Side-chain replacements in a minibinder against a Burkholderiales DUF721 protein

The binder covers a largely hydrophobic stretch of helices and a neighbouring strand edge on its target, a DUF721 domain-containing protein from Burkholderiales. All structures and outcomes here come from computation, not experiment.

Target: MRTVRVREAVPVIQAVQRAPGLAGLAQLADLSAQCLKTVAPLIPAGMRSGVQAGPLNEGQWCLLAANSAVAAKLRQLVPAFAAHLRTHGHDVQEIRIKISMQR

Starting 80-residue binder: SEEAYQKPRNFLREPENEKLVLLILIQAEDKGISLKKILKELRKALEKAGLSDSEVKGALDAVKEIAKENGLFKDYFASQ

In silico complex, binder last:
Amino acid sequence: MRTVRVREAVPVIQAVQRAPGLAGLAQLADLSAQCLKTVAPLIPAGMRSGVQAGPLNEGQWCLLAANSAVAAKLRQLVPAFAAHLRTHGHDVQEIRIKISMQR
Amino acid sequence: SEEAYQKPRNFLREPENEKLVLLILIQAEDKGISLKKILKELRKALEKAGLSDSEVKGALDAVKEIAKENGLFKDYFASQ
């Protein structure tokens, strides 16, 4: 127990990572964020604010689009995303686009 | 005691930390894990890490606020 460090908020994030039911969620969330960072250069700059990382489960990665226009463009880019993720070592076999962004 | 409540709450509401929390919540909702279970597990982990009751409440309130503001776990908030 480290009483000297009780007031530091860093333990809150670490506690999420240690919780038995939550530790895998944090890892999957981080992997999803990395996937988005990897494909972000392929996303037109003007629509990047309309794109958010979504769930990653068993090689299926979801991207969240602000509206149908962004979703349609992302769907056209999926083959390029898949190839780019593969060359960067990400374990993603399927990319799905959903309209459901809270901004 | 007010500082104990606010410090972890404000930490989680910092933009970069909030983005991480939000993505974790999105991942959890997709897996069908209830917000109630998330809060319960987080409480246990924070208590194990030595946070006081006030610090725990501050952190849990931040998580609930982020979830609600982003339209997640609507069943939980509909019952409140």
């Amino acid at each position: 127990m480290r009483t000297v460090r009780v007031r530091e908020a860093v333990p809150v994030i670490q506690a999420v990572q240690r919780a038995p039911g939550l530790a895998g969620l944090a890892q999957l969330a981080d992997l999803s964020a990395q996937c988005l960072k990897t494909v972000a250069p392929l996303i037109p700059a003007g629509m990047r604010s309309g794109v958010q990382a979504g769930p990653l489960n068993e090689g299926q990665w979801c991207l969240l689009a602000a509206n149908s226009a962004v979703a349609a463009k992302l769907r056209q880019l999926v083959p390029a995303f898949a190839a780019h993720l593969r060359t960067h070592g990400h374990d993603v076999q399927e990319i799905r686009i959903k309209i459901s962004m809270q901004r | 005691s007010e500082e104990a409540y606010q410090k972890p709450r404000n930490f989680l509401r910092e933009p970069e930390n909030e983005k991480l929390v939000l993505l974790i919540l999105i991942q959890a909702e997709d897996k069908g894990i209830s917000l109630k279970k998330i809060l319960k597990e987080l409480r246990k982990a924070l208590e194990k890490a030595g946070l006081s009751d006030s610090e725990v409440k501050g952190a849990l309130d931040a998580v609930k606020e982020i979830a609600k503001e982003n339209g997640l776990f609507k069943d939980y908030f509909a019952s409140q």

Each design is compared with the parent, the best binder so far. Replacements are always in the binder, and target residues are labelled as such.

The first design is Ile26Thr/Ile38Leu/Leu42Ile, at positions resting on target Pro55, Leu22 and Val16 respectively. The modelled interface deteriorates. Those contacts persist and Ile42 adds target Val12, but Lys31 loses its hydrogen bond to target Asn57, perhaps through a small shift in seating.

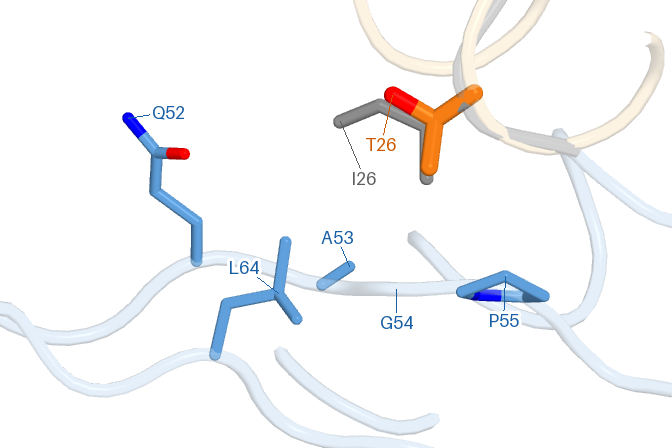
Ile26Thr near target Gln52 and Pro55, with the old side chain gray, the new one orange and target residues blue. The close-ups each come from a single predicted structure, whose polar contacts are dashed; a bond that most other predictions lack is treated as absent in the text.

Next comes Lys7Phe/Leu23Arg/Gln27Asn. Lys7 grazes target Arg7, Leu23 sits on target Ala29, Ala33 and Ala53, and Gln27 packs against target Leu25, Leu28 and Pro55 while hydrogen-bonding to target Asn57 and the Leu56 backbone. The design scores far below the parent, with no reliable binding mode. Forcing a long, charged arginine onto the alanine patch is one plausible cause.

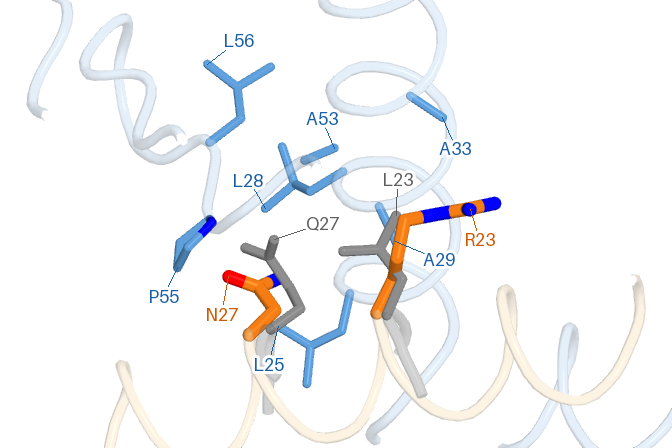
Gln27Asn and Leu23Arg near target Ala29, Ala33 and Pro55.

Lys31Ala/Glu41Lys replaces a lysine that contacts target Leu25 and Asn57 and a glutamate lying on target Leu22. It scores level with the parent, which stays. Ala31 loses the hydrogen bond, while Lys41 covers target Gly21 and Leu22. Either both changes matter little or they cancel.

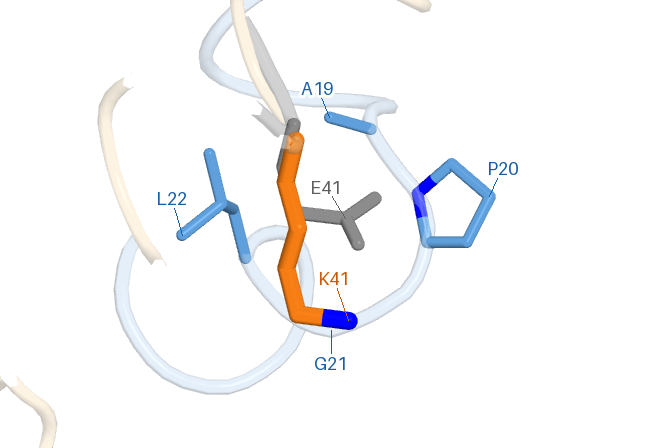
Glu41Lys beside target Gly21 and Leu22.

In Asp30Trp/Ile33Tyr, the original aspartate touches target Pro55 and hydrogen-bonds to target Asn57, and the isoleucine meets target Leu25. The result falls below the parent. Both rings keep the packing, but neither position 30 nor Gln27 now bonds to target Asn57, which may explain the decline.

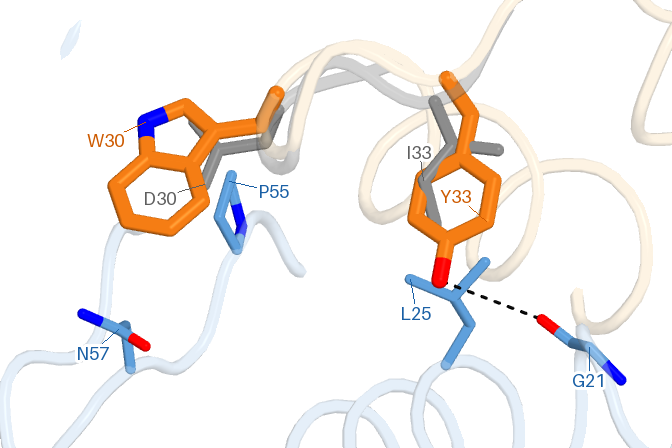
Asp30Trp and Ile33Tyr with target Leu25, Pro55 and Asn57.

Leu12Ile/Asp30Gly/Lys31Tyr alters a leucine on target Val12 and Ile13, plus neighbours that both bond to target Asn57. The modelled interface deteriorates sharply. Tyr31 hydrogen-bonds to target Asn57 and the Leu56 backbone, but Ile12 loses target Ile13 and Leu23 leaves target Ala33 and Ala53. Glycine, a poor helix former, may unsettle the second helix.

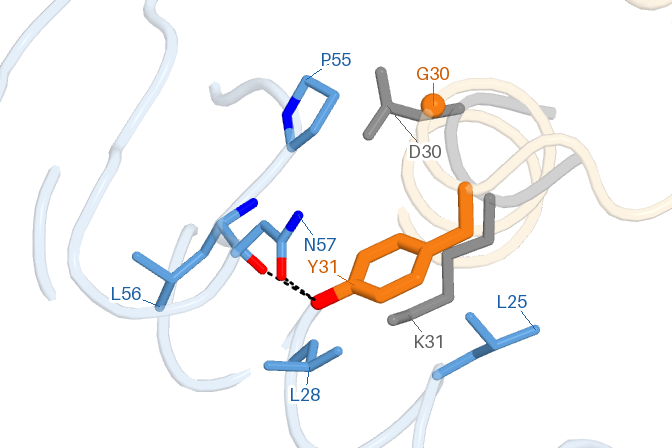
Lys31Tyr and Asp30Gly near target Leu56 and Asn57.

Gln27Leu/Glu55Asp changes the glutamine bonded to the target strand and a glutamate with no lasting target contact. This design scores below the parent. Leu27 packs on target Leu28, Ala29 and Pro55 but cannot make side-chain hydrogen bonds, and some packing near target Val12 and Ile13 also slips. The lost amide is the likelier culprit.

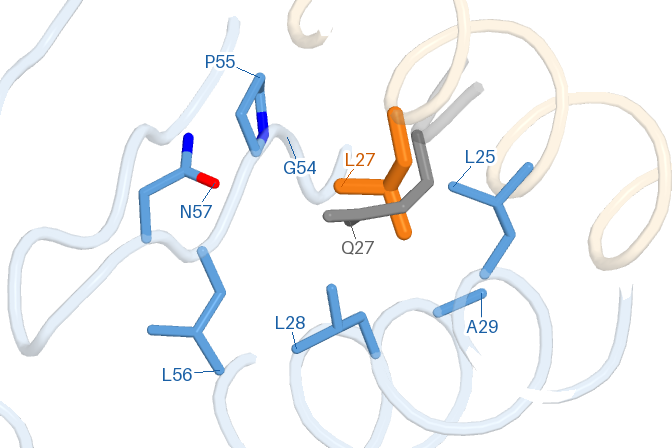
Gln27Leu among target Leu28, Ala29 and Pro55.

Gln27Tyr/Ile38Arg replaces the same glutamine and the isoleucine on target Leu22. The score drops far below the parent's, and no dependable complex emerges. Tyrosine may be too large for its slot, or arginine unwelcome against leucine.

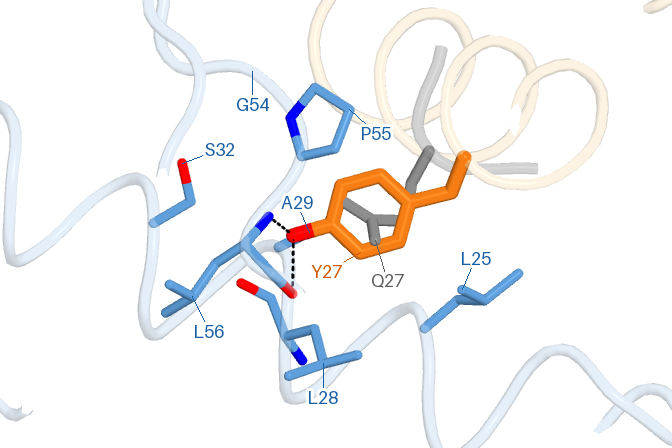
Gln27Tyr near target Leu25, Leu28 and Leu56.

With Ile26Arg/Ile33Tyr, isoleucines on target Pro55 and Leu25 are exchanged. The modelled interface improves, making this the parent. Arg26 hydrogen-bonds to target Gln52 and packs on target Leu64, while Tyr33 stays on target Leu25. Arginine's long stem and polar tip seem suited to this mixed surface, although the tyrosine may contribute too.

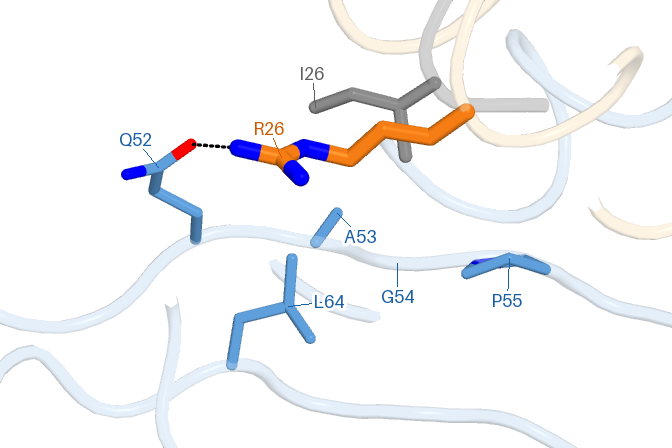
Ile26Arg beside target Gln52 and Leu64.

Leu20Arg/Ile38Phe replaces a leucine on target Ile13 and an isoleucine now only brushing target Leu22. It scores above the parent and is carried forward. Arg20 keeps its packing and adds a salt bridge to target Asp30, while Phe38 spans target Leu22 and Leu25. Charge pairing and fuller hydrophobic cover could both help.

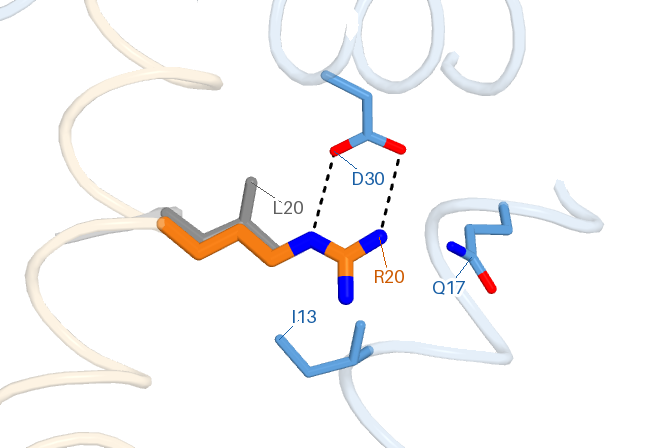
Leu20Arg with target Ile13, Gln17 and Asp30.

Gln27Val/Glu41Tyr/Leu46Phe changes the strand-bonding glutamine and residues on target Leu22 and Val12. The modelled interface holds about steady, and the parent is retained. Val27 packs on target Leu25, Leu28 and Ala29, Tyr41 stays on target Leu22, and Phe46 adds target Ala15. The new packing may offset the lost hydrogen bonds.

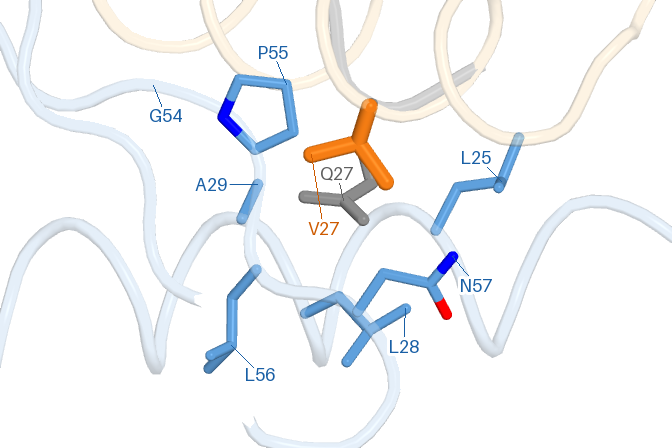
Gln27Val near target Leu25, Leu28 and Ala29.

In Leu23Phe/Arg26Leu, the leucine starts on the target's alanine patch and Gly54, and the arginine on target Gln52 and Leu64. A large deterioration follows. Phe23 retains only target Ala33, Leu26 only target Leu64, and the hydrogen bonds to target Gln52 and Asn57 vanish. The ring probably does not fit where leucine did.

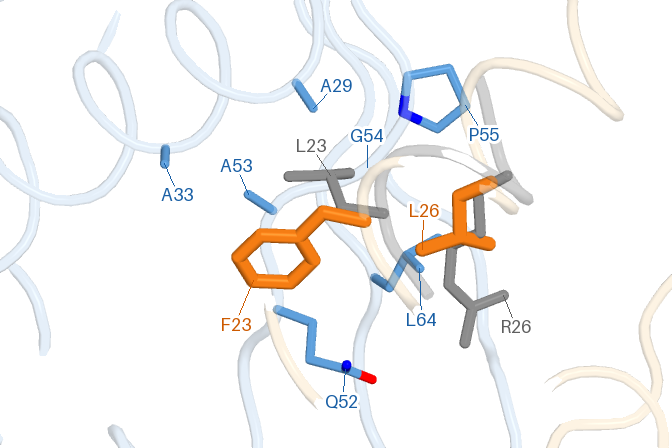
Leu23Phe and Arg26Leu near target Ala33, Gln52 and Leu64.

Glu41Val/Ala45Arg involves third-helix residues facing target Leu22 and Ala15. It lands far below the parent, without a trustworthy pose. An alanine in direct contact suggests closely spaced helices with little room for arginine, though valine's poor helix propensity could also count.

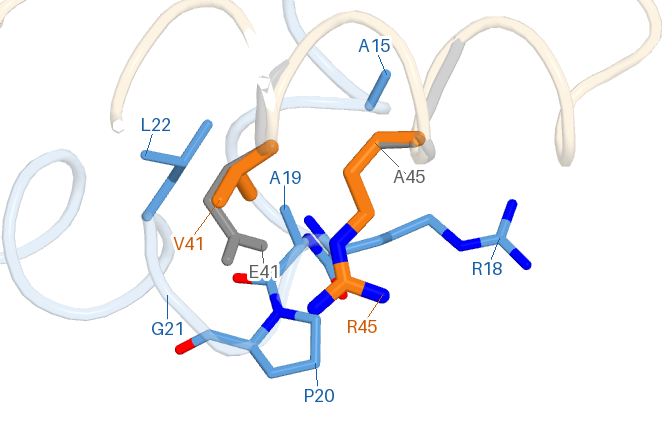
Ala45Arg and Glu41Val, overlaid on the parent's pose, near target Ala15 and Leu22.

Leu23Phe/Ala28Phe/Leu42Ile replaces the leucine on the alanine patch, an alanine against target Leu25, and a leucine now lightly touching target Val12, Val16 and Leu22. It scores far below the parent, and its placement is uncertain. Crowding by the added rings is a reasonable guess.

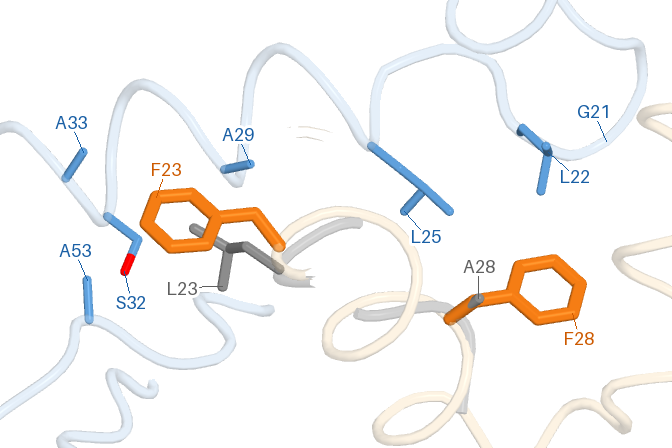
Leu23Phe and Ala28Phe near target Leu25, Ala29 and Ala33.

Leu23Trp/Asn70Asp pairs that same patch-covering leucine with an asparagine that has no regular target partner. The modelled interface deteriorates greatly. Asp70 reaches target Arg103, but Trp23 keeps only target Ala33, as phenylalanine did, again suggesting too much bulk.

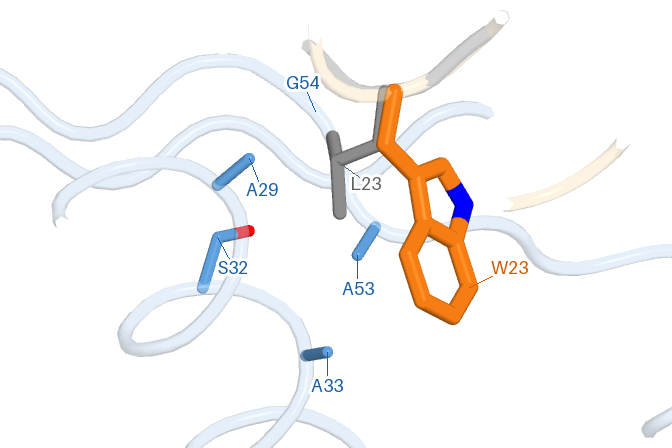
Leu23Trp beside target Ala29, Ala33 and Ala53.

Arg26Glu/Asp30Glu changes residues hydrogen-bonded to target Gln52 and Asn57. The outcome is far below the parent. Both glutamates simply rest on target Pro55, and Gln27 also lets go of target Asn57. Reversing one charge and lengthening the other side chain apparently disrupts this polar network.

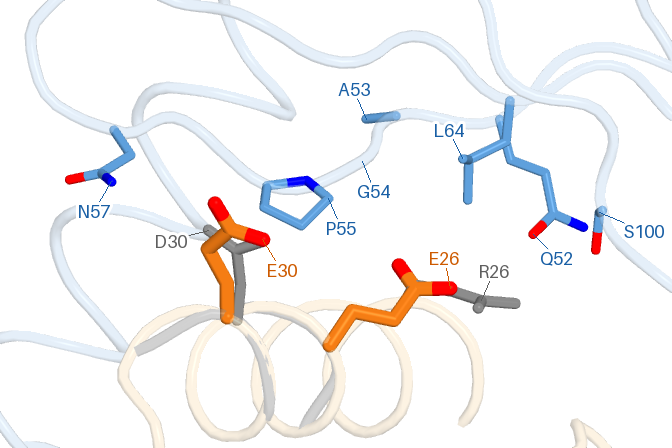
Arg26Glu and Asp30Glu near target Gln52, Pro55 and Asn57.

Phe11Glu/Leu22Thr/Gln27Asn replaces residues that skim target Val10 and Gln52, along with the strand-bonding glutamine. The modelled interface improves, and all these replacements are kept. Glu11 packs on target Val10, Thr22 has no stable contact, and Asn27 preserves the bond to the target Leu56 backbone, though neither it nor Asp30 bonds to target Asn57. Asn17 and Leu51 gain packing on target Val10 and Pro11. The contacts do not single out a cause, but asparagine's tolerance here points suspicion toward its earlier partners, especially Leu23Arg.

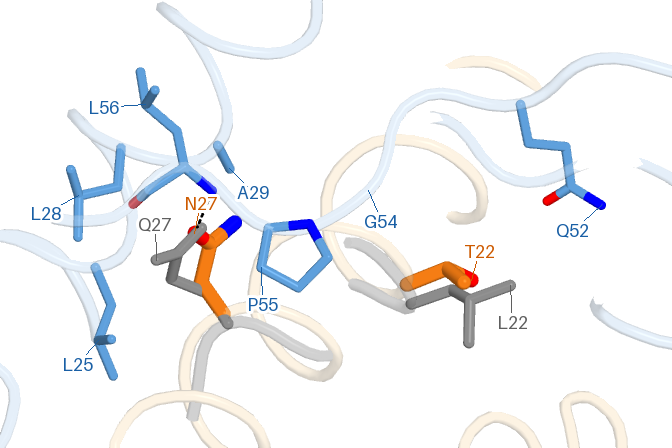
Gln27Asn and Leu22Thr near target Gln52, Pro55 and Leu56.

That design is the best overall, scoring far above the start with a confidently predicted interface. It carries Phe11Glu/Leu20Arg/Leu22Thr/Ile26Arg/Gln27Asn/Ile33Tyr/Ile38Phe.

Final binder: SEEAYQKPRNELREPENEKRVTLILRNAEDKGYSLKKFLKELRKALEKAGLSDSEVKGALDAVKEIAKENGLFKDYFASQ

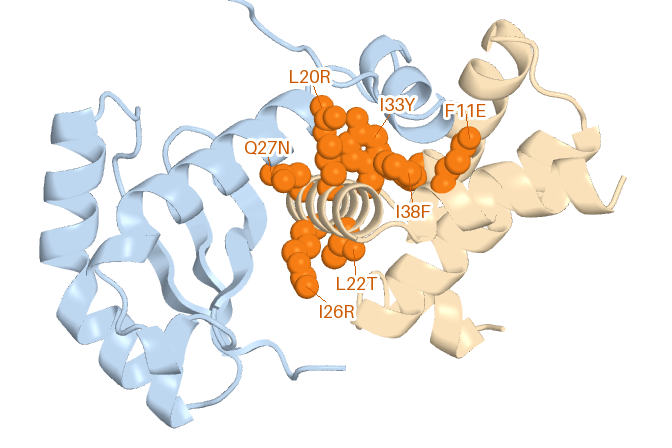
The whole final complex, with the target pale blue, the binder pale orange and the changed side chains as orange spheres.

Since replacements came in groups, individual preferences are inferences. The predictions favor a second binder helix with leucine at 23 on the target's alanine patch, arginine at 20 toward target Asp30, and arginine at 26 toward target Gln52. At 27 they favor an amide that reaches the target Leu56 backbone, though valine is tolerated in one combination. The bonds to target Asn57 appear individually dispensable.

Around that helix, the models favor aromatics at 33 and 38 over target Leu22 and Leu25, and aliphatic side chains at 12, 42 and 46 along the target's Val12 and Ala15 face. Positions 28 and 45 seem best left small, while 41 accepts varied long or aromatic residues. The predictions argue against rings or arginine at 23, tyrosine at 27, glycine at 30, and giving up the arginine at 26.